Side-chain choices in a minibinder against an SCP2 domain

The target is an SCP2 domain-containing protein from Bacillales, possibly a single domain of the full protein. The binder is a helical minibinder of 71 residues. All structures and binding effects described here are computed, and none is measured.

Target sequence: MSEVWSRMTTAMNANPDPIQNENVRYEFQLKEGEAKQLVLKHGEASIEEAGSGEPNCTLKLSEKDLVKMIEGDLSASGAFMFGKLKVEGKMGYALKLESLLSEYTF

Starting binder: NNEDDFNKEINFDVDKLVRRNERILRVFPLAELQRFHARLVRAIPLTGKHMKRIFRRLLKVLEKVIAAKAQ

Predicted complex (target, then binder):
Amino acid sequence: MSEVWSRMTTAMNANPDPIQNENVRYEFQLKEGEAKQLVLKHGEASIEEAGSGEPNCTLKLSEKDLVKMIEGDLSASGAFMFGKLKVEGKMGYALKLESLLSEYTF
Amino acid sequence: NNEDDFNKEINFDVDKLVRRNERILRVFPLAELQRFHARLVRAIPLTGKHMKRIFRRLLKVLEKVIAAKAQ
Repeated sequence: MSEVWSRMTTAMNANPDPIQNENVRYEFQLKEGEAKQLVLKHGEASIEEAGSGEPNCTLKLSEKDLVKMIEGDLSASGAFMFGKLKVEGKMGYALKLESLLSEYTF
Repeated sequence: NNEDDFNKEINFDVDKLVRRNERILRVFPLAELQRFHARLVRAIPLTGKHMKRIFRRLLKVLEKVIAAKAQ
């Protein structure tokens, strides 16, 4: 299990202001086979198993690229343009996630 | 209606997003930026109206960075 999931939820739950009004479910499908859902609801961030709920947006990328994204070395929009990220669902969700991630140091 | 709901869901600072992408793009090699340009040009017509506006801004920034590196 990747450490990236707890890195995201720990930082977001320590500072919930940027996610206070979010009601969204992101599914991440890592090329390495791991899949999880990031659920932002009522100012809380949690990790659930893939399939726990219907995601608003599914992001397909490598674990390495996900780590780069949360560290600020790769943007979701950039990863999409570079062919490193496939997005299922509305792209606006992915751009919103990029904005939310920029509010944190993970 | 779906467009109104979607617009509410992407309530973020687009100018900040564009500036952030410019900074990230400047560290990429020219050859990679040219591949990104080709990919983005092909993708824009397939996106919805709201996303087209955002991606066209990103395309403009990408072209700016490419021009600067080609000097």

The site on the target combines hydrophobic helical residues (F80, M81, F82, M91, L95) with polar and charged ones (S77, K96, E98, E103) and neighbouring loops that carry L74, S75 and K90. Each variant makes one mutation in the baseline, the best binder so far, and is compared with it.

1. Once F to D at position 6 is made, the predicted interaction is greatly strengthened. In the binder's first helix, F6 rests against target K90. Aspartate keeps that contact and adds a salt bridge, while binder I10 picks up target Y93. A carboxylate probably suits this lysine better than a neutral ring does. D6 enters the baseline.

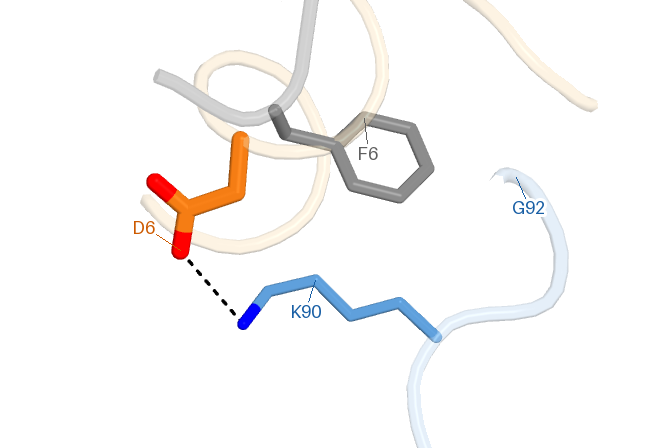
F to D at binder position 6, with the old side chain gray, the new one orange, and target K90 and G92 blue. These views use one predicted model apiece and draw its polar contacts as dashes; the text counts only contacts that most of the models share.

2. F to Y at position 28, in a binder loop, leaves predicted binding about as it is. Either ring lies against target F82, and the added hydroxyl finds no partner. Elsewhere, binder R39 gains target F82 while binder I24 loses target L74. The baseline keeps F28.

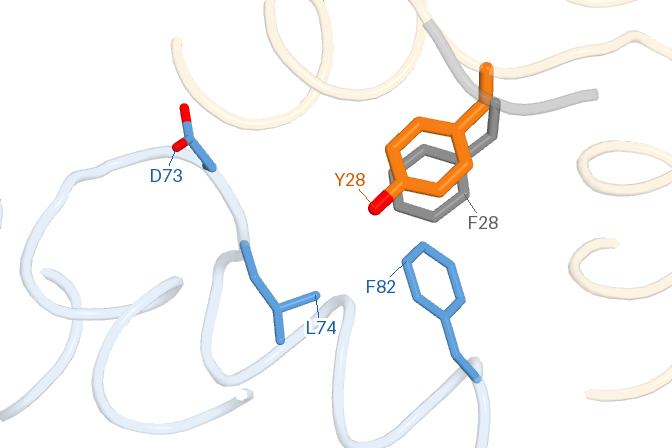
F to Y at binder position 28, with target D73, L74 and F82.

3. I to F at position 24, when placed in the baseline, shifts modelled binding unfavorably. This residue of the binder's second helix meets target L74 and S75, and phenylalanine extends the contact to D73. A bulky ring may fit poorly beside this partly polar loop, even though it touches more of it.

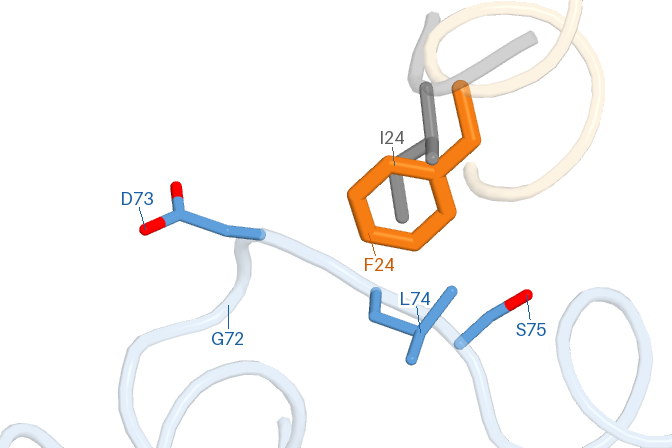
I to F at binder position 24, beside the target loop from G72 to S75.

4. With T to M at position 47, predicted binding goes up. Threonine in this binder loop has no steady contact with the target, whereas methionine reaches target F80. Binder F55 also gains target S77 and M81, and binder R39 gains target F82, though binder F12 loses target S99. The long, flexible, nonpolar chain plausibly covers an aromatic surface that threonine cannot reach. M47 joins D6 in the baseline.

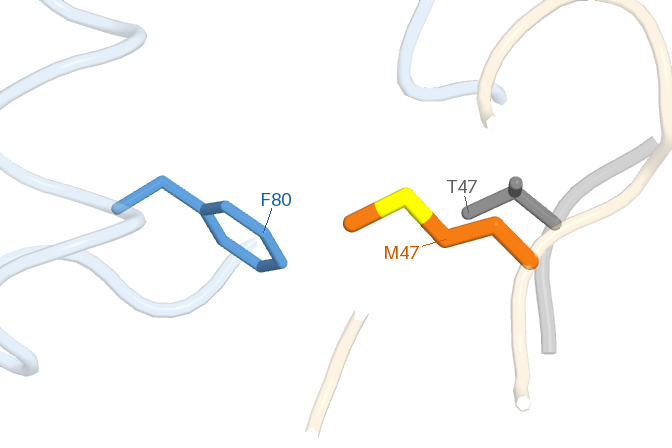
T to M at binder position 47, with target F80.

5. Once M to I at position 47 is made, the computed interaction is severely undermined. Isoleucine only grazes target F80, and both the salt bridge from binder D6 and the contact of binder L17 with target L95 disappear. Like threonine, isoleucine is short and β-branched, which suggests that this position needs reach as well as hydrophobicity.

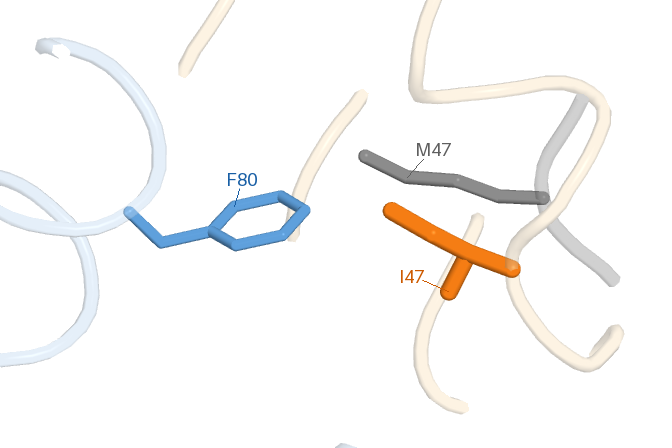
M to I at binder position 47, with target F80.

6. I to Y at position 24 greatly weakens predicted binding. In the present baseline, isoleucine just brushes the target loop from G72 to S75. Tyrosine settles against target L74, while binder F55 loses target S77. Both aromatic replacements fare worse than isoleucine, so there may be too little room here for a ring.

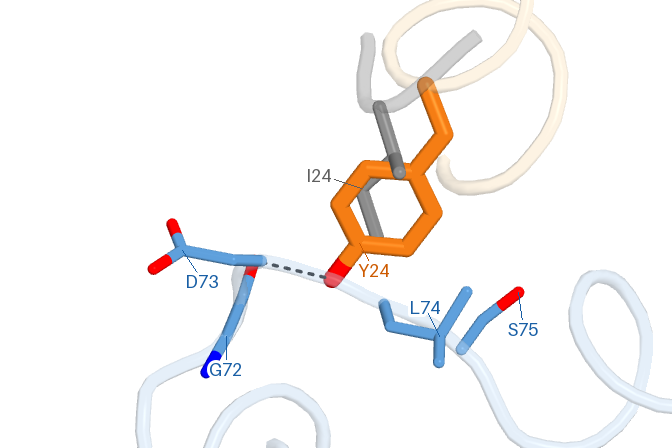
I to Y at binder position 24, with target G72, D73, L74 and S75.

7. F to H at position 55, placed in the binder's fourth helix, shifts expected binding unfavorably. Phenylalanine contacts target S77, F80, M81, M91 and L95, but histidine keeps only a faint touch on the last two. The smaller, more polar ring probably fills this hydrophobic patch poorly. New contacts elsewhere, including a salt bridge from binder R20 to target E98, do not compensate.

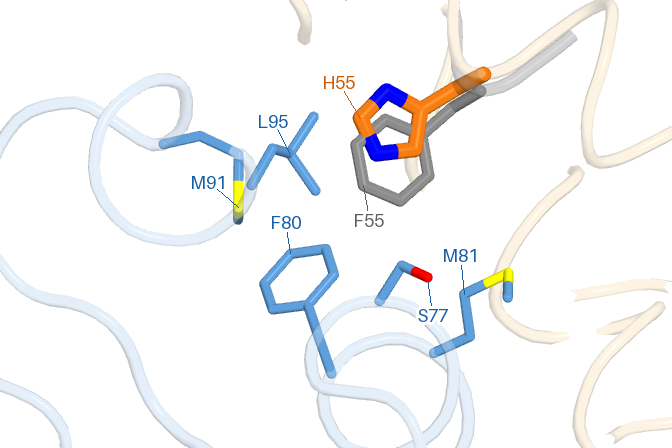
F to H at binder position 55, among target S77, F80, M81, M91 and L95.

8. With I to L at position 10, modelled binding goes down. From a binder loop, isoleucine lies across target G92, Y93 and K96. Leucine loses K96, and binder N7 loses its hydrogen bond to the backbone of target G92. Since the two side chains are isomers, the difference likely comes from where they branch.

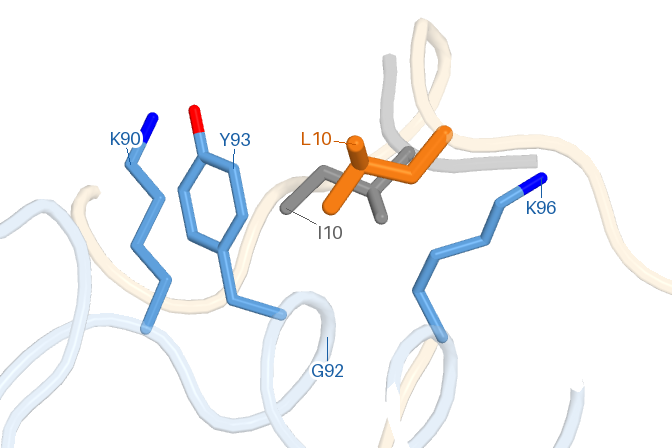
I to L at binder position 10, with target K90, G92, Y93 and K96.

9. Once L to V at position 17 is made, the predicted interaction is undermined. Leucine extends from the binder's second helix onto target L95 and E98. Valine, one carbon shorter, hardly reaches either. The lost packing apparently outweighs a new hydrogen bond from binder R39 to the backbone of target F82.

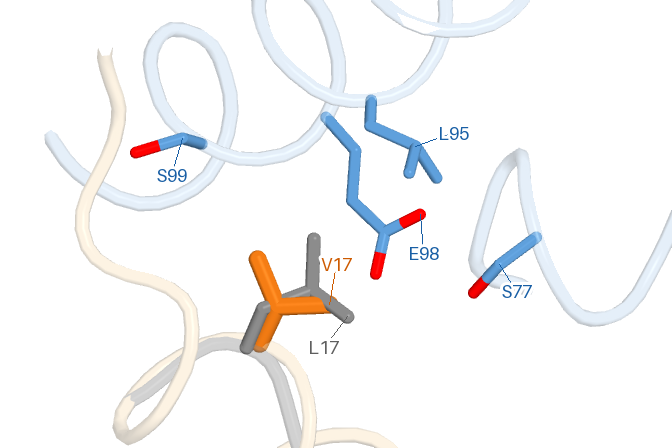
L to V at binder position 17, with target S77, L95, E98 and S99.

10. F to W at position 12 sharply weakens computed binding. Phenylalanine in this binder loop sits against target L95 and K96. With tryptophan, the complex cannot be modelled reliably, so its contacts are unknown. The larger indole may not fit, but that remains a conjecture.

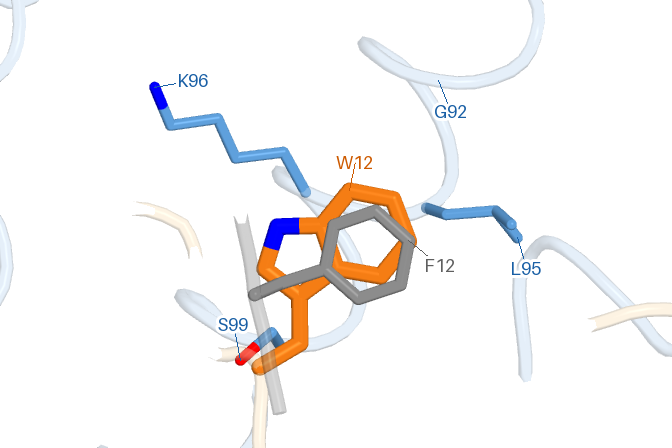
F to W at binder position 12, with target G92, L95, K96 and S99.

11. R to Y at position 20, placed in the binder's second helix, moves predicted binding in an unfavorable direction. Arginine contacts target S102, and tyrosine keeps this while adding target S75 and E98. The contacts alone do not explain the decline, although removing a positive charge near acidic E98 could contribute.

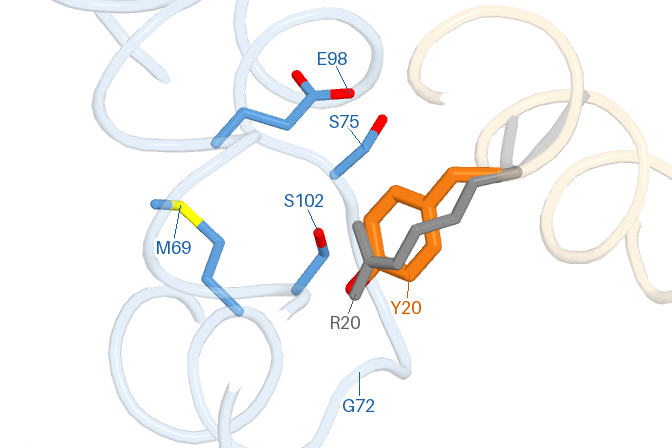
R to Y at binder position 20, with target S75, E98 and S102.

12. With L to Q at position 58, expected binding falls steeply. Leucine in the binder's fourth helix lightly touches target S77 and M81. Glutamine forms a hydrogen bond to S77, while target E98 loses its hydrogen bond from binder N21 and gains a salt bridge with binder R20. The new bonds may not repay the cost of placing an amide in a nonpolar position and disturbing the existing polar network.

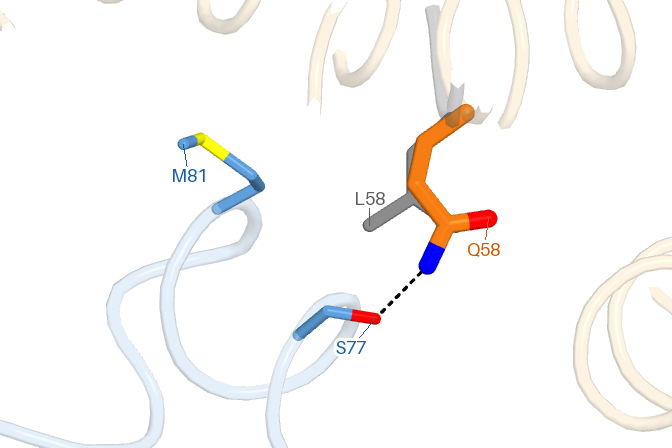
L to Q at binder position 58, with target S77 and M81.

13. Once F to W at position 28 is made, the modelled interaction is weakened. Tryptophan retains target F82 and adds target L74, and binder F36 and R39 both gain target M81. These added contacts do not account for the result. Since tyrosine is tolerated here, the broader indole may strain the binder loop.

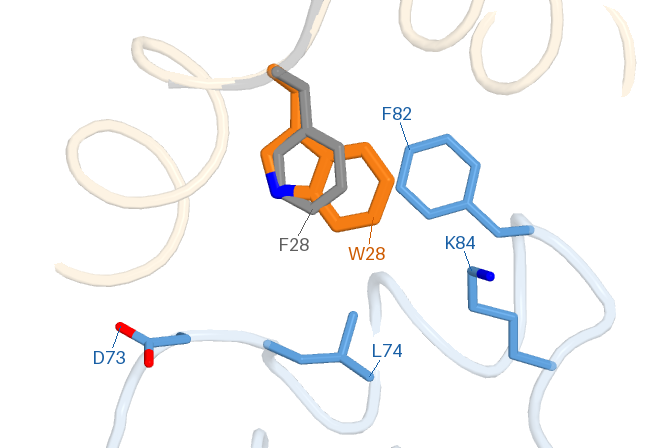
F to W at binder position 28, with target D73, L74, F82 and K84.

14. L to I at position 58 weakens predicted binding. Isoleucine still skims target S77 but no longer reaches M81. Binder R20 gains a salt bridge to target E98, and binder F36 gains target M81. Taken with the glutamine variant, this suggests that leucine's shape matters, perhaps for packing within the binder itself.

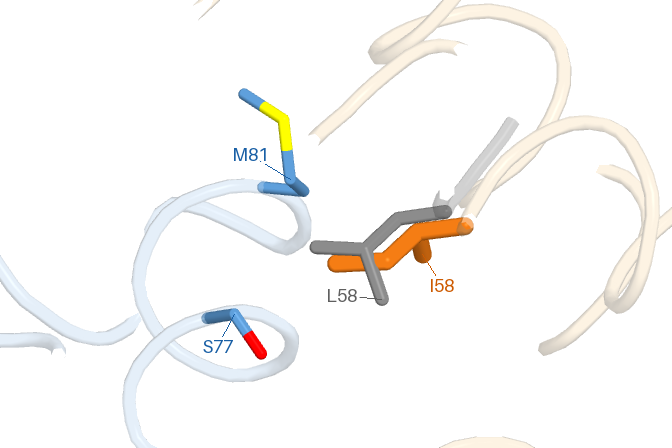
L to I at binder position 58, with target S77 and M81.

15. N to Y at position 7, placed in the binder's first helix, shifts computed binding unfavorably. Asparagine forms a hydrogen bond to the backbone of target G92, whereas tyrosine finds no lasting contact. Glycine leaves its backbone accessible, and a small amide seems well suited to meet it.

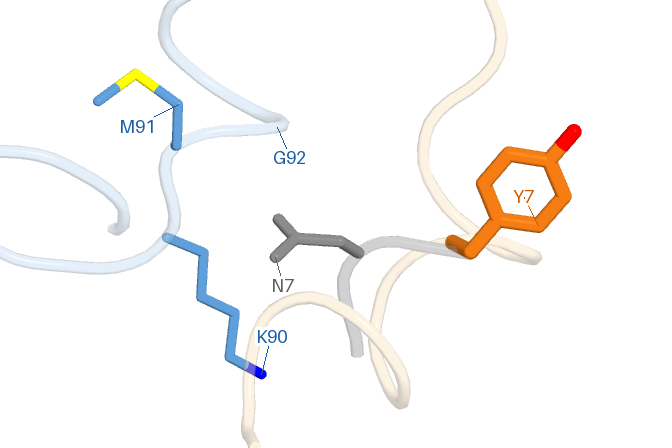
N to Y at binder position 7, with target K90, M91 and G92.

16. With D to V at position 13, predicted binding drops sharply. Aspartate in this binder loop makes only glancing contact with target S99, and the valine variant cannot be placed on the target with confidence. So slight a contact explains little. Aspartate may instead help shape the loop that presents binder F12.

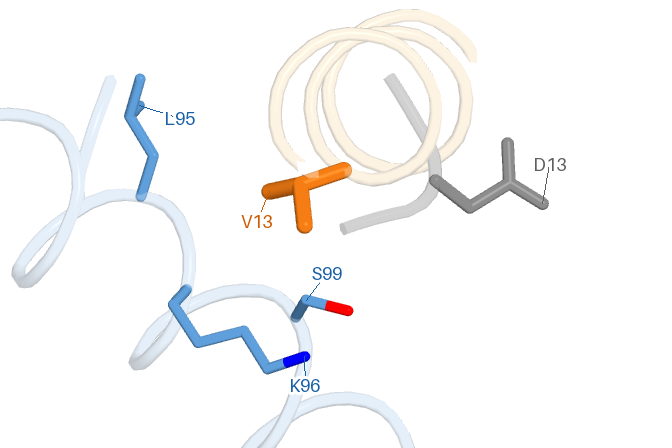
D to V at binder position 13, with target L95, K96 and S99.

17. Once F to A at position 36 is made, the predicted interaction is greatly strengthened. Phenylalanine in the binder's third helix contacts target F82, yet the much smaller alanine meets both M81 and F82. Binder F12, L25 and F28 gain target S99, M81 and L74 respectively, while binder R39 loses target F82 and binder F55 loses target M81. Removing the ring probably lets the two surfaces settle closer together. A36 is kept.

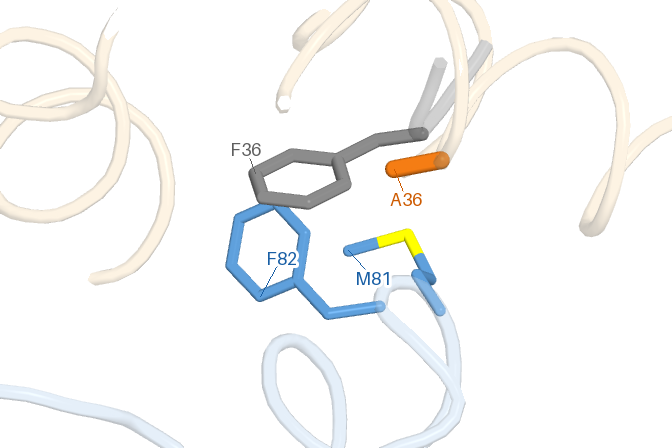
F to A at binder position 36, with target M81 and F82.

The best design overall carries D6, M47 and A36. It is predicted to bind far better than the starting binder, and its interface is modelled with confidence.

Final binder: NNEDDDNKEINFDVDKLVRRNERILRVFPLAELQRAHARLVRAIPLMGKHMKRIFRRLLKVLEKVIAAKAQ

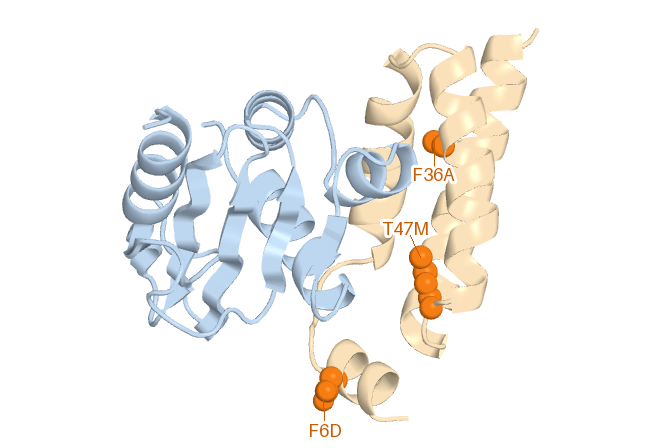
The final complex, with the target pale blue, the binder pale orange, and the mutated side chains D6, A36 and M47 as orange spheres.

Against this target, the predictions favor a closely fitted hydrophobic centre. Binder F55 spans target F80, M91 and L95, a long methionine at binder position 47 reaches F80, and binder F12, L17, M51 and I54 gather around L95. Opposite target M81 and F82, the predictions prefer a small alanine at binder position 36, with phenylalanine or tyrosine at position 28.

Around that centre, they favor matched polar partners: binder D6 for target K90, and binder N7 for the backbone of target G92, with binder I10 packed alongside. Binder R20 is also worth retaining. The final model pairs binder K16 with target E103 and binder N21 with target S75, S77 and E98, although no variant tests those two positions.

In the binder, the predictions argue against aromatic rings at positions 6, 7, 20, 24 and 36, tryptophan at 12 or 28, shorter branched chains at 17 or 47, leucine at 10 and histidine at 55. They also favor keeping D13 and L58, which make little contact with the target yet are costly to replace in every variant tried.